Student: Which surface of the target, thioredoxin, does this 89-residue minibinder cover?

Target: MKLLKFKQNNCTPCKMVDQFIVEDLKTDADETLILFSGDKRADELAAKYGVMQTPTLVLVGDNEEVIDIVRGVGQAKIRGIFEKRGLI

Starting binder: DLAALEAMRKSLKKKAKSAIKAAKKLKKFPGVDLKKAKKHLRVAKKVLKELKNADANDDDFEDKLMDLKQRIEFVKGYLAYEFEKIANN

Predicted starting complex, target first:
């Protein structure tokens, strides 16, 4: 399983979530994907998983299947998807 | 503070209207992925409709505005990048 974190530059909700993950959960996602910045892979993965807002966390299985998605800044849901990944 | 939330709603409506205009303009350029441009246009229109219809008396009003803000900021990021690519090529 991999936990993907989708974000974009100049995104205050993204900064809030990053701070919560680092300071409260004391970890990070497996990959951080910055959208609309010239990283074609990040933009392609966002399209593949239907990401239409940031921040968004996507938990993918070993066969690239979507196991869970958390959109927005809700700390309880963010903690939950990190627990499902086994990072906390 | 309700006054701050209504100011936020007003600002977000302006951003959604601007995004709708920009997305329509983007669709006219050659080489643009029309499926993606149309999808982002639909999101901007839906965000504007939801901003107009949101009830300030609902307990979830602030959460709803934050969700709509995140969706419109995504559309704006997409549009800014697409126009940057057009301007540089």
């Amino acid at each position: 399983m991999k936990l993907l974190k989708f974000k974009q530059n100049n995104c205050t909700p993204c900064k809030m979530v990053d701070q919560f993950i680092v300071e409260d959960l004391k970890t990070d996602a497996d990959e951080t994907l910055i959208l609309f910045s010239g990283d074609k892979r990040a933009d392609e993965l966002a399209a593949k998983y239907g990401v239409m807002q940031t921040p968004t966390l996507v938990l993918v299985g070993d066969n690239e299947e979507v196991i869970d998605i958390v959109r927005g800044v809700g700390q309880a849901k963010i903690r939950g998807i990190f627990e499902k990944r086994g990072l906390i | 503070d309700l006054a701050a939330l209504e100011a936020m709603r007003k600002s977000l409506k302006k951003k959604a209207k601007s995004a709708i205009k920009a997305a329509k303009k983007l669709k006219k350029f050659p080489g643009v992925d029309l499926k993606k441009a149309k999808k982002h246009l639909r999101v901007a229109k839906k965000v504007l409709k939801e901003l107009k219809n949101a009830d300030a008396n609902d307990d979830d009003f602030e959460d709803k505005l934050m969700d709509l803000k995140q969706r419109i900021e995504f559309v704006k990021g997409y549009l800014a990048y697409e126009f940057e690519k057009i301007a540089n090529n």

Tutor: Mostly loops, around the target's Gln8, Leu35 to Gly38, and Val51 to Thr54, plus Pro13 in a helix. The binder meets them with its second and third helices. Every structure and binding effect we discuss is computed rather than measured.

Student: In the binder's third helix, Tyr81 touches the target's Phe36 and Gly38, hydrogen bonding to the glycine's backbone. What is the expected outcome of changing tyrosine 81 to histidine?

Tutor: Probably improved binding, so this becomes the best design so far. His81 keeps only the Phe36 contact, which suggests the hydrogen bond is dispensable.

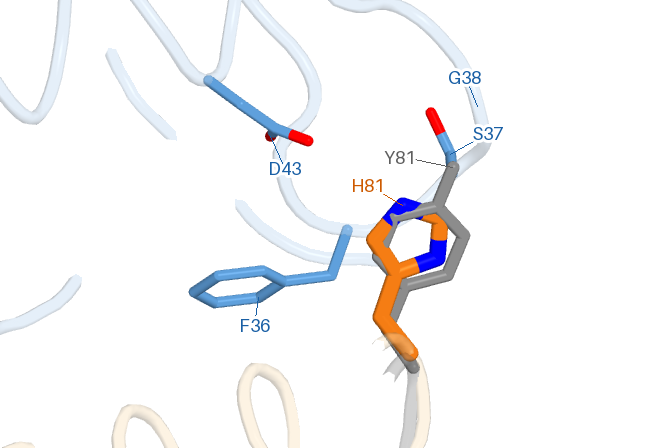
Tyrosine 81 to histidine, with the old side chain gray, the new one orange, and target residues Phe36, Ser37, Gly38 and Asp43 blue. Throughout, dashed lines are the polar contacts of just the one model drawn; the text follows the consensus of the predictions, so the two can differ.

Student: The binder's Tyr78, a turn away, also rests on target Phe36. If we change tyrosine 78 to threonine, should we expect improvement?

Tutor: No, expect a steep decline. No reliable binding arrangement emerges, perhaps because threonine is too short to reach that ring.

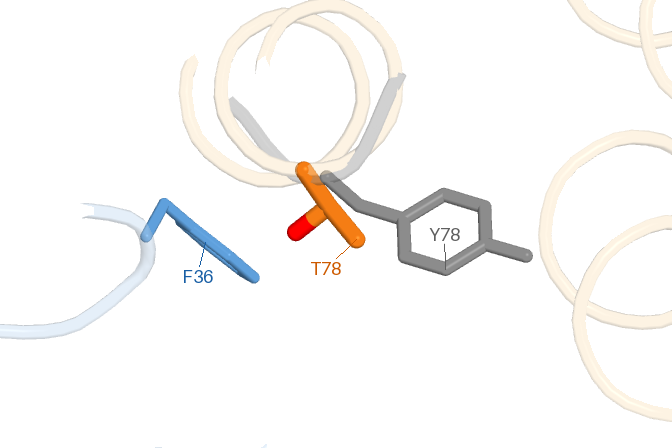
Tyrosine 78 to threonine, overlaid on the earlier pose, with target Phe36.

Student: His40, in the binder's second helix, touches target Met52. What happens to binding with histidine 40 to tyrosine?

Tutor: It likely goes down. The mutant's placement is uncertain; the larger ring may fit poorly beside the methionine.

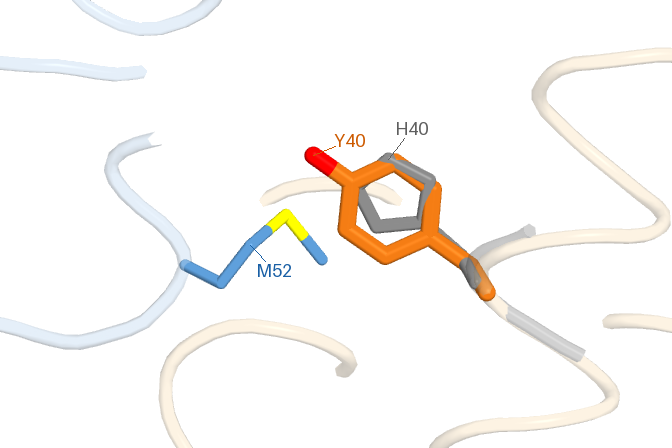
Histidine 40 to tyrosine, with target Met52.

Student: At that same Met52 contact, is histidine 40 to phenylalanine an upgrade?

Tutor: No, a predicted downgrade. Phe40 touches the target's Phe36 as well as Met52, but binder Gln70 loses target Pro13. Both replacements are bigger than histidine, so bulk here may disturb how the binder sits.

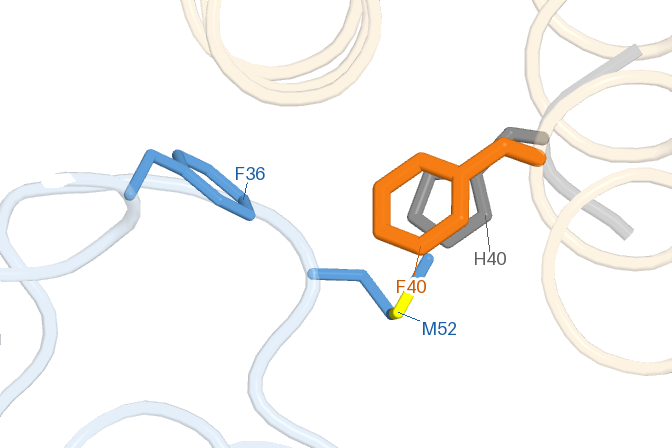
Histidine 40 to phenylalanine, with target Phe36 and Met52.

Student: Returning to binder Tyr78, against target Phe36, tell me if tyrosine 78 to leucine compromises binding.

Tutor: Yes, predicted binding is badly compromised, and the binder cannot be placed with confidence. With both leucine and threonine falling short, the site seems to want a broad aromatic face, beyond simple hydrophobicity.

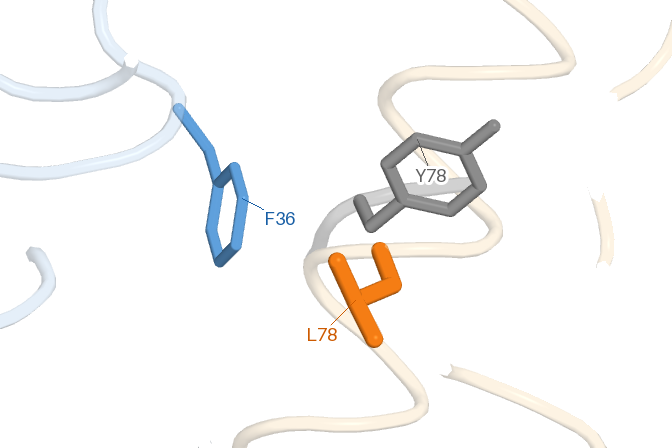
Tyrosine 78 to leucine, with target Phe36.

Student: Phe74, in the binder's third helix, nestles among the target's Leu35, Phe36 and Val51 to Thr54. If built, would phenylalanine 74 to tyrosine beat the best design so far?

Tutor: Probably not; it would fall far short, with no dependable model of its contacts. The added hydroxyl may be hard to accommodate in this largely nonpolar pocket.

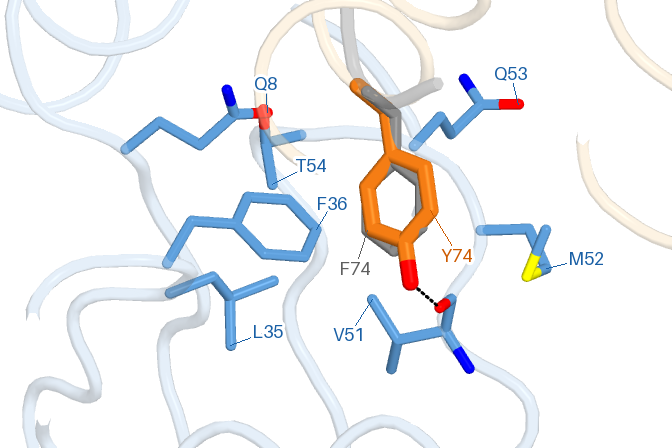
Phenylalanine 74 to tyrosine, with target Gln8, Leu35, Phe36 and Val51 to Thr54.

Student: On the same helix, Gln70 touches target Pro13 and hydrogen bonds to target Gln53. What is the expected outcome of glutamine 70 to threonine?

Tutor: Probably improved binding, and the mutation is carried forward with His81. Thr70 keeps both interactions and adds target Thr54. Binder Met66 now meets the target's Met16 and Val73, while binder Lys69 reaches Pro13. The shorter side chain may let the helix settle closer.

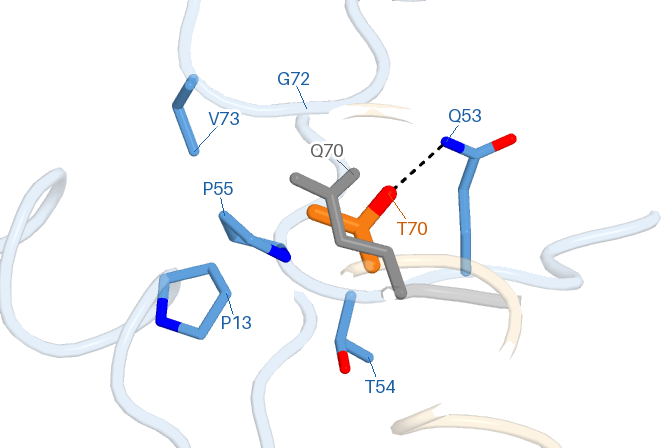
Glutamine 70 to threonine, with target Pro13, Gln53, Thr54, Pro55, Gly72 and Val73.

Student: Next door, binder Arg71 lies against target Gln53. Should we expect improvement from arginine 71 to asparagine?

Tutor: No, expect a large decline. Asn71 leaves Gln53 and only grazes target Met16, suggesting that the binder shifts without arginine's long side chain.

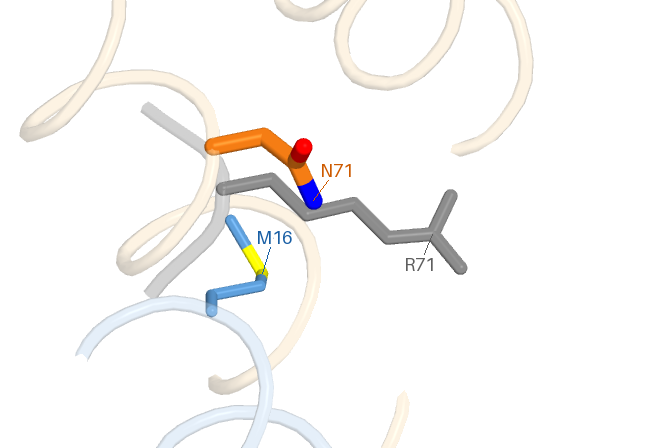
Arginine 71 to asparagine, with the earlier binder overlaid on the new pose beside target Met16.

Student: Binder Phe74 now contacts the target's Leu35, Phe36 and Val51 to Gln53. What happens to binding with phenylalanine 74 to methionine?

Tutor: It likely drops sharply, and no convincing complex emerges. Methionine is hydrophobic, but its flexible chain presumably cannot fill the pocket as a flat ring does.

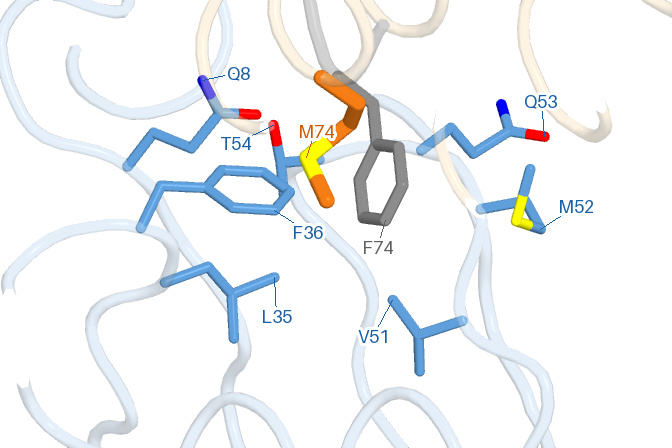
Phenylalanine 74 to methionine, overlaid on the earlier pose, with target Gln8, Leu35, Phe36 and Val51 to Thr54.

Student: Binder His81 leans on target Phe36. Is histidine 81 to glutamate an upgrade?

Tutor: No, a major predicted downgrade. Glu81 hardly brushes Phe36. A negatively charged carboxylate is probably a poor substitute for a ring against that aromatic side chain.

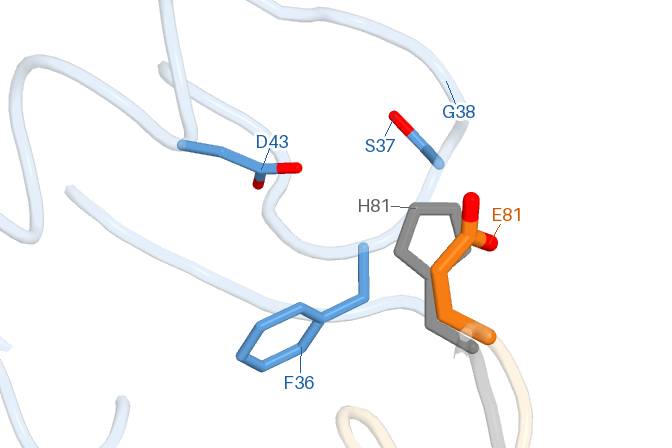
Histidine 81 to glutamate, with target Phe36, Ser37, Gly38 and Asp43.

Student: Lys69, in the binder's third helix, touches target Pro13. Tell me if lysine 69 to leucine compromises binding.

Tutor: It doesn't; it greatly strengthens predicted binding, so Leu69 joins Thr70 and His81. Leucine still touches Pro13, binder Glu73 now does too, and binder Thr70 gains a hydrogen bond from backbone to backbone with target Thr54. A nonpolar neighbor plausibly suits proline's ring better and helps seat the helix.

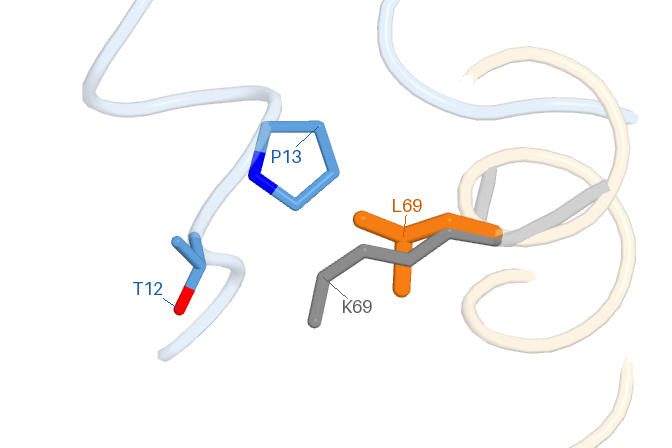
Lysine 69 to leucine, with target Thr12 and Pro13.

Student: Binder Arg71 still lies against target Gln53. Would an arginine 71 to alanine mutant beat the best design so far?

Tutor: Probably not; it would trail by a wide margin. Ala71 also touches Gln53, so the contacts alone don't explain the loss. As with asparagine, arginine's length or charge may be missed.

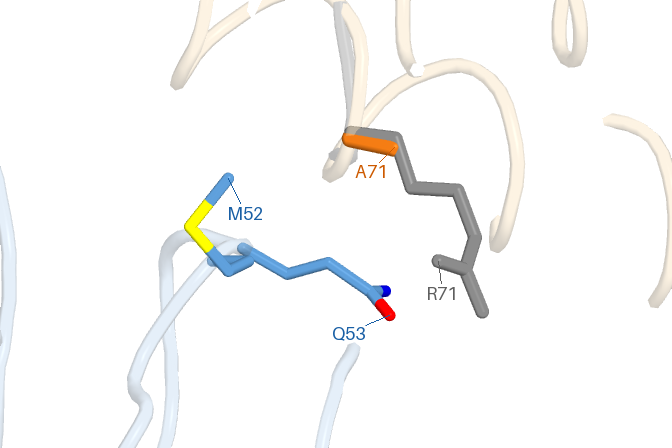
Arginine 71 to alanine, with target Met52 and Gln53.

Student: Asn57 sits in a binder loop, with no lasting target contact. What is the expected outcome of asparagine 57 to aspartate?

Tutor: Probably unchanged binding, so asparagine stays. Asp57 doesn't engage the target either, and its charge is presumably too distant to matter.

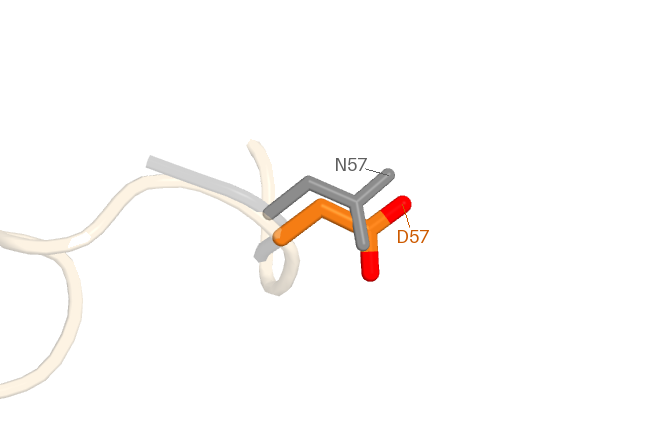
Asparagine 57 to aspartate, with no target residue near enough to draw.

Student: Consider binder Phe74 again, among the target's Leu35, Phe36 and Val51 to Gln53. Should we expect improvement from phenylalanine 74 to aspartate?

Tutor: No, expect a severe decline. The binder's position becomes uncertain. Aspartate would likely leave much of the pocket empty while burying a charge that prefers water.

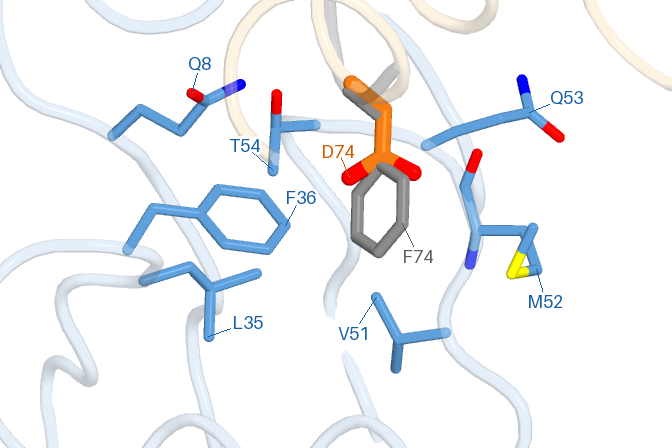
Phenylalanine 74 to aspartate, overlaid on the earlier pose, with target Gln8, Leu35, Phe36 and Val51 to Thr54.

Student: Where binder His81 meets target Phe36, what happens to binding with histidine 81 to phenylalanine?

Tutor: It likely stays put, and histidine is retained. Phe81 touches Phe36 and adds target Gly38 without evident benefit. A ring seems useful here, though the contacts don't explain why the original tyrosine does less well than histidine.

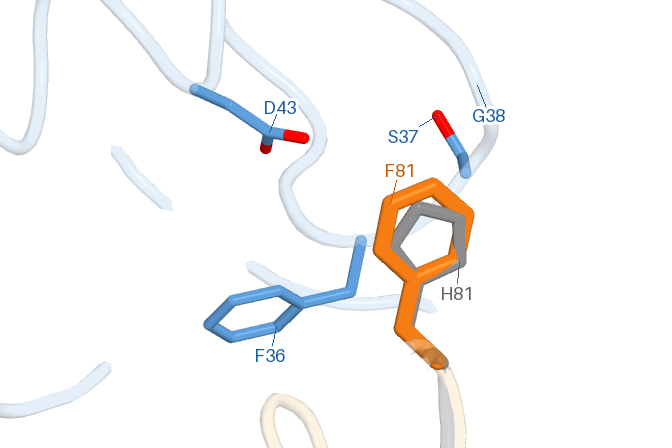
Histidine 81 to phenylalanine, with target Phe36, Ser37, Gly38 and Asp43.

Student: With binder Phe74 still against the target's Leu35, Phe36 and Val51 to Gln53, is phenylalanine 74 to glutamate an upgrade?

Tutor: No, a large predicted downgrade, with no trustworthy placement. Glutamate reaches farther than aspartate but probably pays a similar price for putting a charge in nonpolar surroundings.

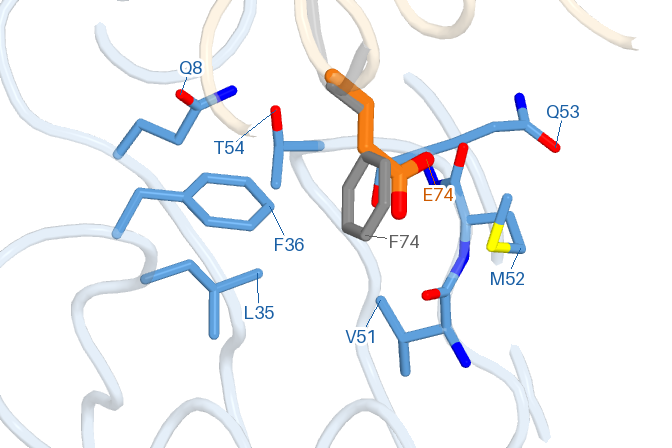
Phenylalanine 74 to glutamate, overlaid on the earlier pose, with target Gln8, Leu35, Phe36 and Val51 to Thr54.

Student: Which design is best overall?

Tutor: The one combining tyrosine 81 to histidine, glutamine 70 to threonine and lysine 69 to leucine. It is predicted to bind far better than the starting binder, and its interface is modelled with confidence.

Final binder: DLAALEAMRKSLKKKAKSAIKAAKKLKKFPGVDLKKAKKHLRVAKKVLKELKNADANDDDFEDKLMDLLTRIEFVKGYLAHEFEKIANN

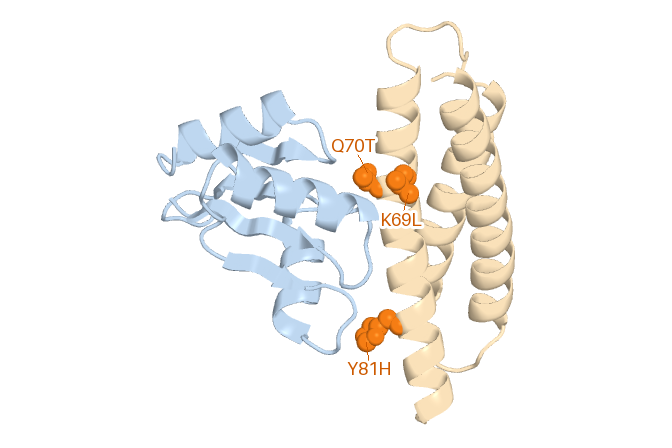
The whole final complex, with the target pale blue, the binder pale orange, and side chains that differ from the start as orange spheres.

Student: So what does this target want from a binder?

Tutor: The predictions favor an interface carried by the binder's third helix, with Phe74 in the pocket formed by the target's Leu35, Phe36 and Val51 to Gln53. Even tyrosine and methionine fare far worse there, as do the acidic replacements. They also favor rings against target Phe36: tyrosine at binder position 78, and histidine or phenylalanine at 81.

Near target Pro13, they favor nonpolar leucine at binder position 69 and compact, hydrogen-bonding threonine at 70, followed by a long arginine at 71 against target Gln53. The predicted gains at 69 and 70 both come with new contacts at neighboring positions, so judge a mutation across the whole interface. Avoid enlarging the binder's His40, shortening Arg71, replacing Phe74, or giving up the rings at 78 and 81.